Biochemist: The surface this minibinder covers is a helical face of a DNA methyltransferase, with hydrophobic side chains lying among polar and charged ones.

The target sequence is: MKVLITHEESQTVMTAFLEAGHDAYSCDLLPSSGKYPERHLQMDYLKAIEKINPDFLGMHPECTRLTVAANKYYKPEYAERFPTIQQDRLEAVSHFFNCAMALEKVGKGYIENPIGIMSRLYKKPNQIIQPYQYGHAERKSTCLWLVGLPKLEPTNIVEPDIIIHKSGRTDSRLHFETLKLPKEERRKARSKTFTGIANAMAKQWTENINIKNQ

The starting binder is: MSEEEVEKIIKILKEKMEKKFKEYEMDEDIAEFMRRALEKQVKENFKRFSLEEFEKVLSWLIKYAKIIKKLKQ

Co-folded model of the target and the binder:
Amino acid sequence: MKVLITHEESQTVMTAFLEAGHDAYSCDLLPSSGKYPERHLQMDYLKAIEKINPDFLGMHPECTRLTVAANKYYKPEYAERFPTIQQDRLEAVSHFFNCAMALEKVGKGYIENPIGIMSRLYKKPNQIIQPYQYGHAERKSTCLWLVGLPKLEPTNIVEPDIIIHKSGRTDSRLHFETLKLPKEERRKARSKTFTGIANAMAKQWTENINIKNQ
Amino acid sequence: MSEEEVEKIIKILKEKMEKKFKEYEMDEDIAEFMRRALEKQVKENFKRFSLEEFEKVLSWLIKYAKIIKKLKQ
């Protein structure tokens, strides 16, 4: 299967498909930080789709402006002071729609994003997964919008590494402990793709669909 | 698609958008914001998307405008 994974310079998901025997490529505007730089297309994702003509398209569009936390910037007290953030969010929304359109044209694949406005604006995700369902002690709600794919099944449910605030609210240890990092380092620390999820994708979303379960 | 076809698509979609914005009594600053976004979307994607696909984009932009209006209030 010819596979293209876009918006992922780490190549984590692409590597899982490649090592499972697929003809896989990655794409990002950033250079590869992964194992197979010769399989990385440093270009716009739509140009990469045109060049590769994939059978399977996975996309991880930028999410910073799509979270519910960004809703506050439309309140009167913020809107006049931060008009650039409103433009940035509009561009992120538009970018996500372009990803959705490209996925529908390919007809097989997924879009991954955290919980945010696109669940309401685009559509309800097909599923929300957690890294702790795939062998990682981490809680990070991850939305999957799927085209032509079955839901991803858990592979190894483990205890998430959480903290409990005095209020009784819970938080991911990773999220809490990275709050002090500079913005770029914090983004990098939180954007790590989970190999257990990537391996589940490569195994479960191949042509090995169980036809015997009629 | 030619440059003339692109402008025709933009005109069609803008007319549909303005009908909805009039119906919803959309704020002019939001409406202008969405008109610019729509035009940019068509100009960037005319080689890749059909009119039907741009109508989906239009529908999503109108929905986003309604969300912004509510959030500002």

Structural biologist: The binder meets that face with its second and third helices and the loop between them. Every structure and outcome we discuss is computed, with nothing measured.

Biochemist: The first design combines Phe49His and Lys72Arg. In the binder's loop, Phe49 rests on the target's Met101 and Lys105, while Lys72, in the third helix, grazes target Tyr74. I need something at least as good as the start. Does this clear that bar?

Structural biologist: No, it is predicted to fall short. His49 keeps target Met101 and hydrogen-bonds to Lys105, and Arg72 reaches target Phe82. A more polar ring may suit the methionine less well, but either swap could be responsible.

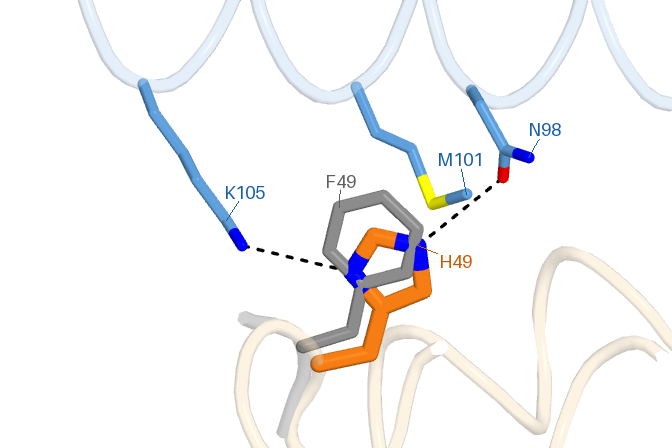
Phe49His is shown with the old side chain in gray, the new in orange, and target Asn98, Met101 and Lys105 in blue. Each close-up shows one of several predicted models, with close polar atoms joined by dashes; a bond that most other predictions lack is treated as absent in the text.

Biochemist: Imagine changing only Ile67Thr. That third-helix isoleucine lies against the target's Ile117, Arg120 and Leu121. How would affinity compare with the start?

Structural biologist: Predicted affinity is lower. Thr67 retains only target Leu121, and binder Tyr64 loses target Ile117. The smaller, polar threonine probably covers this greasy patch poorly.

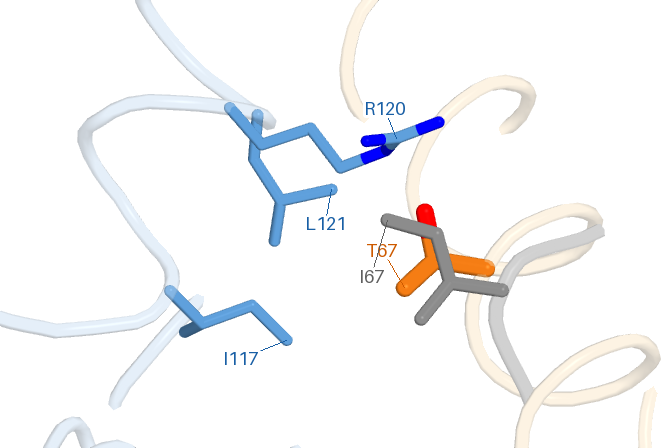
Ile67Thr is shown beside target Ile117, Arg120 and Leu121.

Biochemist: One turn earlier, binder Lys63 hydrogen-bonds to the backbone of target Arg120 and touches Leu121. How would you describe the impact of Lys63Phe?

Structural biologist: Strongly negative, by the prediction. Phe63 touches both target residues, but its ring cannot donate that hydrogen bond, which may explain the cost. Binder Tyr64 also loses target Ile117.

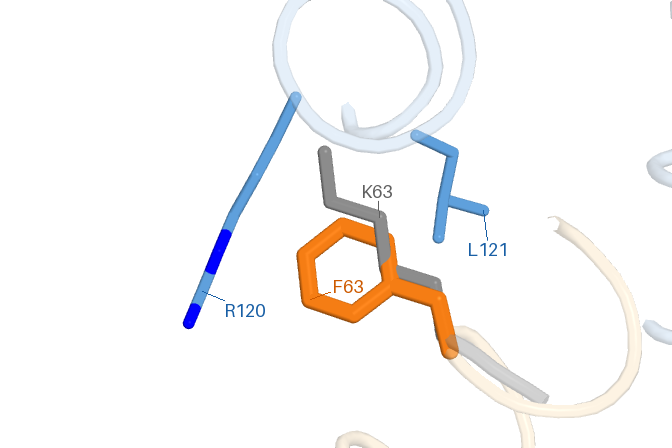
Lys63Phe is shown beside target Arg120 and Leu121.

Biochemist: Binder Arg48, in the second helix, touches target Leu46, and its backbone hydrogen-bonds to Lys105. Binder Tyr64 hydrogen-bonds to target Tyr74 and nestles among Leu90, Val93, Ile117 and Leu121. Would Arg48Lys with Tyr64His hurt the grip?

Structural biologist: Yes, modelled binding weakens greatly. No reliable bound arrangement emerges, so I cannot describe new contacts. Losing the tyrosine's hydrophobic coverage is a plausible cause, though the swaps cannot be separated.

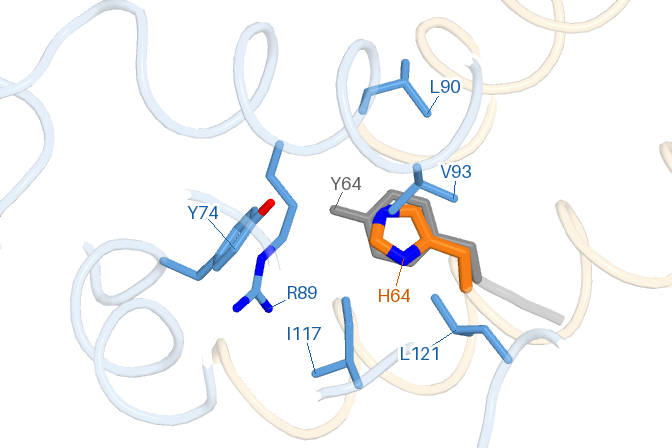
Tyr64His is shown with target Tyr74, Leu90, Val93, Ile117 and Leu121.

Biochemist: In the binder's third helix, Lys56 leans on target Met101 and forms a salt bridge with Glu104. Would Lys56Pro compromise the hold?

Structural biologist: Yes, it is expected to compromise it severely. Pro56 makes no lasting target contact, and binder Tyr64, Ile68 and Leu71 lose interactions with target Tyr74, although new hydrogen bonds appear elsewhere. Proline removes the charge and, lacking a backbone amide hydrogen, probably disturbs the helix.

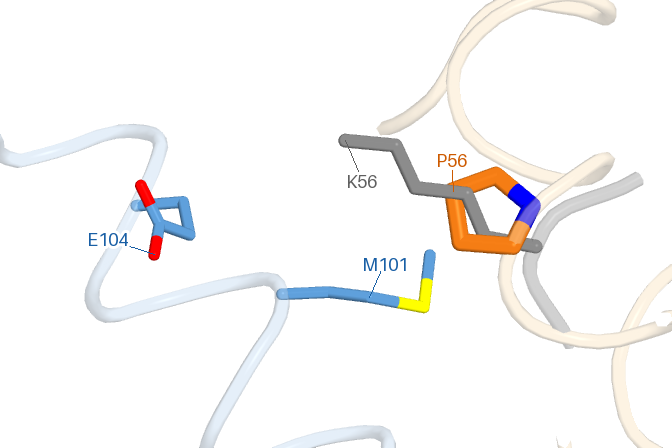
Lys56Pro is shown beside target Met101 and Glu104.

Biochemist: Take Asn45Phe with Ile67Ser. Asn45, in the binder's second helix, just brushes target Leu46 and Asn98, while Ile67 covers target Ile117, Arg120 and Leu121. Is the effect on affinity positive, negative or null?

Structural biologist: Negative, as computed. Phe45 settles against target Leu46 and Asn98, but Ser67 hardly reaches its patch, and binder Gln41 and Tyr64 lose hydrogen bonds. This fits the idea that small polar residues serve position 67 poorly, though Phe45 may contribute.

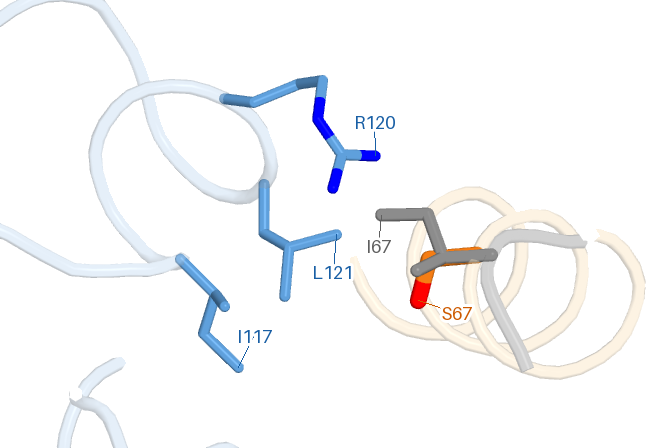
Ile67Ser is shown beside target Ile117, Arg120 and Leu121.

Biochemist: The start is still the best design so far. Arg48Tyr replaces the arginine that touches target Leu46 and bonds through its backbone to Lys105. Does it clear that bar?

Structural biologist: Yes, it is predicted to surpass it, so the swap is carried forward. Tyr48 lies against target Leu46 and Glu50, and binder Phe49 now reaches that leucine too. A flat ring probably covers it better than a flexible, charged chain.

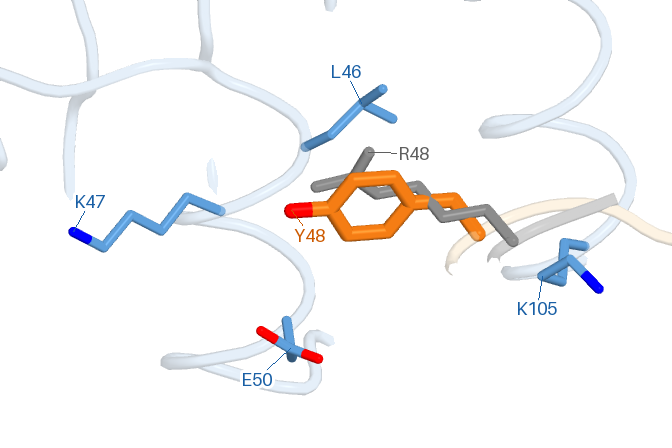
Arg48Tyr is shown with target Leu46, Lys47, Glu50 and Lys105.

Biochemist: Suppose Tyr48Trp then replaces that tyrosine on target Leu46 and Glu50. How would affinity compare?

Structural biologist: Predicted affinity is roughly unchanged, and Tyr48 stays. Trp48 keeps target Leu46 and trades Glu50 for Lys47, suggesting that either aromatic side chain gives enough coverage.

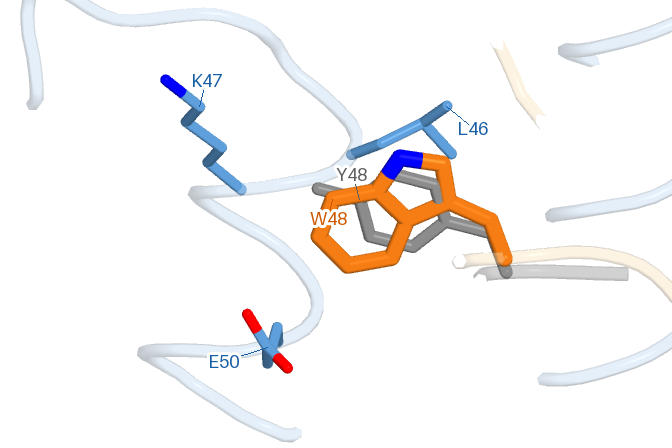
Tyr48Trp is shown beside target Leu46, Lys47 and Glu50.

Biochemist: In the binder's third helix, Leu61 skims target Leu90, Ser94 and Phe97, and Leu71 rests on target Asn71 and Tyr74. What is the impact of Leu61Val with Leu71Tyr?

Structural biologist: Most likely negative, the prediction says, so neither is kept. Val61 touches target Ser94, and Tyr71 hydrogen-bonds to target Arg120, while binder Lys63 loses its hold on Arg120 and Leu121. That loss may outweigh the gains, but I cannot assign it to either swap.

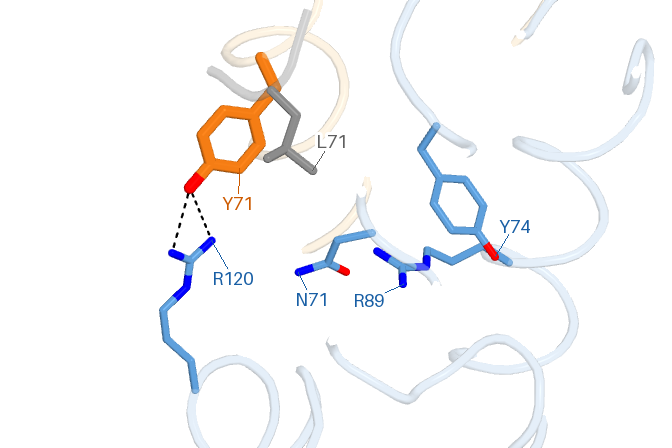
Leu71Tyr is shown with target Asn71, Tyr74, Arg89 and Arg120.

Biochemist: Binder Phe49 now sits among target Leu46, Asn98, Met101 and Lys105. Would Phe49Leu hurt the grip?

Structural biologist: Yes, predicted binding is much weaker. Leu49 retains only target Met101. Hydrophobicity alone seems insufficient, and spanning this site probably takes a broad ring.

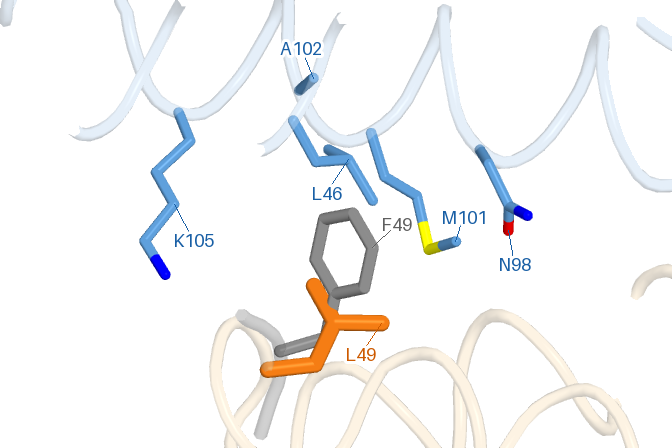
Phe49Leu is shown with target Leu46, Asn98, Met101 and Lys105.

Biochemist: Binder Phe33, in the second helix, contacts target Leu90, and Val57, in the third, contacts target Met101. Would Phe33Met with Val57Ile compromise the hold?

Structural biologist: Unlikely; the modelled hold tightens, and both swaps join Tyr48 in the best design so far. Met33 touches target Gln86 and Leu90, and Ile57 stays on Met101. Binder Lys56 gains target Met101 and binder Trp60 gains target Ala100, though Tyr64 loses its hydrogen bond. A flexible methionine and a slightly larger isoleucine may fit more snugly, but neither can take the credit alone.

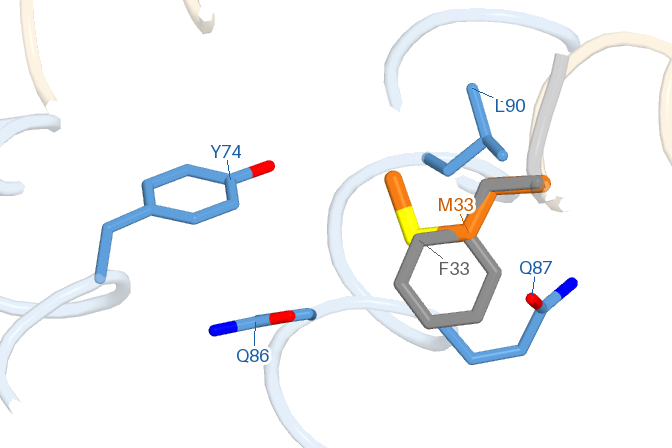
Phe33Met is shown with target Tyr74, Gln86, Gln87 and Leu90.

Biochemist: Here binder Tyr48 covers target Leu46, Lys47 and Glu50, with its backbone bonded to Lys105. Is Tyr48Leu positive, negative or null for affinity?

Structural biologist: The computed effect is negative. Leu48 keeps the backbone bond but otherwise touches only target Leu46, which binder Phe49 loses. That again suggests an aromatic ring is useful here.

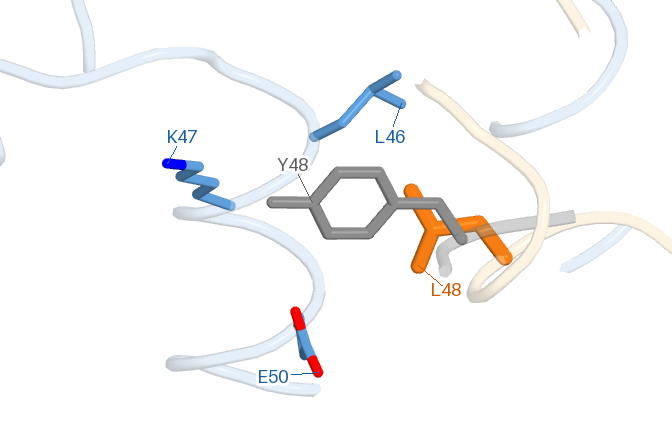
Tyr48Leu is shown beside target Leu46, Lys47 and Glu50.

Biochemist: Binder Asn45 now touches target Leu46, and Phe49 touches target Leu46 and Met101. Is Asn45His with Phe49Tyr at least as good as the best design so far?

Structural biologist: Yes, it is predicted to roughly match it, and neither swap is adopted. His45 meets target Asn98, while Tyr49 hydrogen-bonds to that asparagine and keeps Met101. Binder Gln41 loses its bond to the backbone of target Ser94, so gains and losses may cancel.

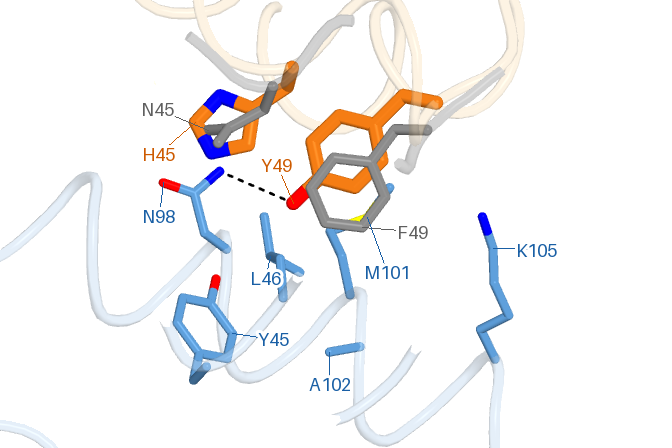
Phe49Tyr and Asn45His are shown with target Leu46, Asn98, Met101 and Lys105.

Biochemist: Picture Tyr64Trp alone, where the binder's tyrosine currently lies on target Leu90, Val93 and Leu121. How would affinity compare?

Structural biologist: Expected affinity is comparable, so Tyr64 stays. Trp64 touches the same residues, suggesting that this hydrophobic patch accepts either large aromatic.

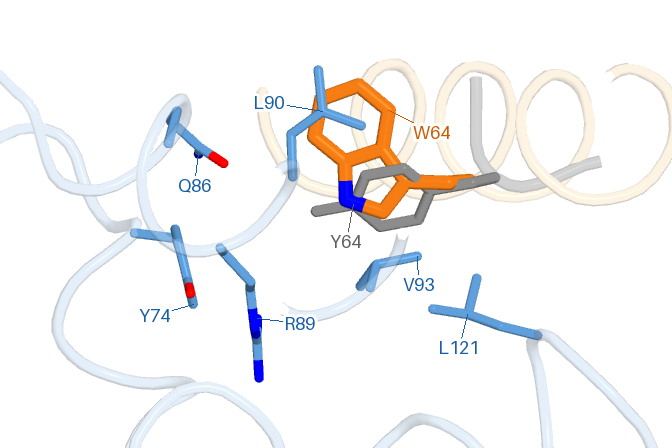
Tyr64Trp is shown with target Tyr74, Leu90, Val93 and Leu121.

Biochemist: Binder Ile67 at this point rests on target Arg120 and Leu121. How would you describe the impact of Ile67Tyr?

Structural biologist: Positive, according to the prediction, and it is carried forward. Tyr67 keeps those contacts, reaches target Ile117 and hydrogen-bonds to target Asn71. Binder Tyr64 regains its bond to target Tyr74, although binder Lys70 comes near the similarly charged target Arg120. Unlike threonine or serine, tyrosine probably fills the patch while carrying its hydroxyl out to a partner.

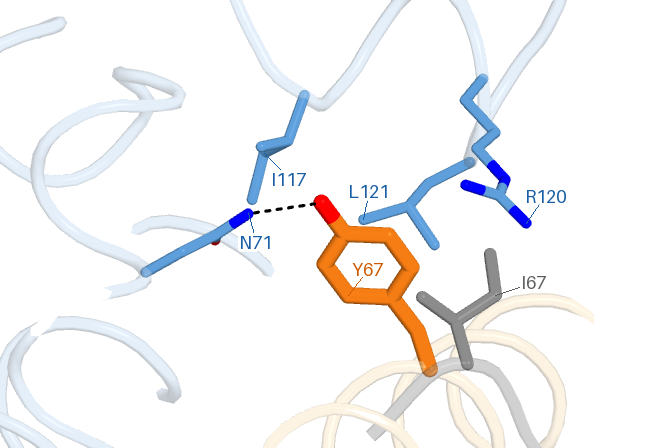
Ile67Tyr is shown with target Asn71, Ile117, Arg120 and Leu121.

Biochemist: Met34, in the binder's second helix, leans on target Leu90. Would Met34Ser hurt the grip?

Structural biologist: No, predicted binding holds steady, and Met34 is retained. Ser34 scarcely reaches the leucine, but binder Met33 and Ala37 also cover it, which may make that contact dispensable.

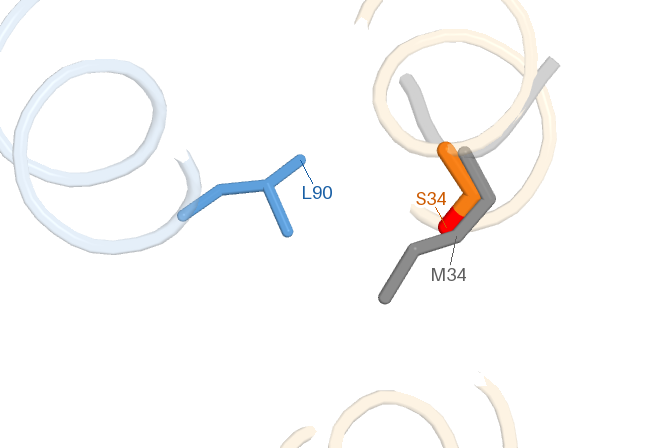
Met34Ser is shown beside target Leu90.

Biochemist: Which design is best overall?

Structural biologist: The one carrying Phe33Met, Arg48Tyr, Val57Ile and Ile67Tyr. It is predicted to bind far better than the start, with a confidently modelled interface.

Its sequence is: MSEEEVEKIIKILKEKMEKKFKEYEMDEDIAEMMRRALEKQVKENFKYFSLEEFEKILSWLIKYAKYIKKLKQ

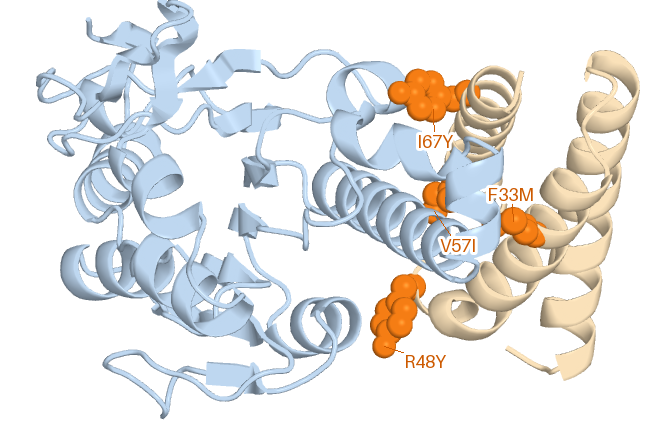
The final complex shows the target in pale blue, the binder in pale orange, and side chains that differ from the start as orange spheres.

Biochemist: So what does this target want from a binder?

Structural biologist: The predictions favor broad aromatic rings over its hydrophobic patches. That means tyrosine or tryptophan at binder position 48, against target Leu46, and phenylalanine or perhaps tyrosine at 49, against target Met101. They also favor tyrosine or tryptophan at 64, over target Leu90, Val93 and Leu121, and tyrosine at 67, reaching target Ile117 and Asn71. Binder Met33 and Ile57 are favored as a pair, while position 34 tolerates serine.

They favor keeping binder Lys63 for its bond to the target's backbone, and Lys56 in an intact helix facing target Glu104. Binder Trp60 on target Phe97 and Met101, and the salt bridges from binder Lys40 and Glu53, also belong to the modelled interface, though no swap tests them. The predictions argue against leucine at 48 or 49, proline at 56, phenylalanine at 63 and small polar residues at 67. Histidine at 49 or 64 is suspect too, but only from paired swaps.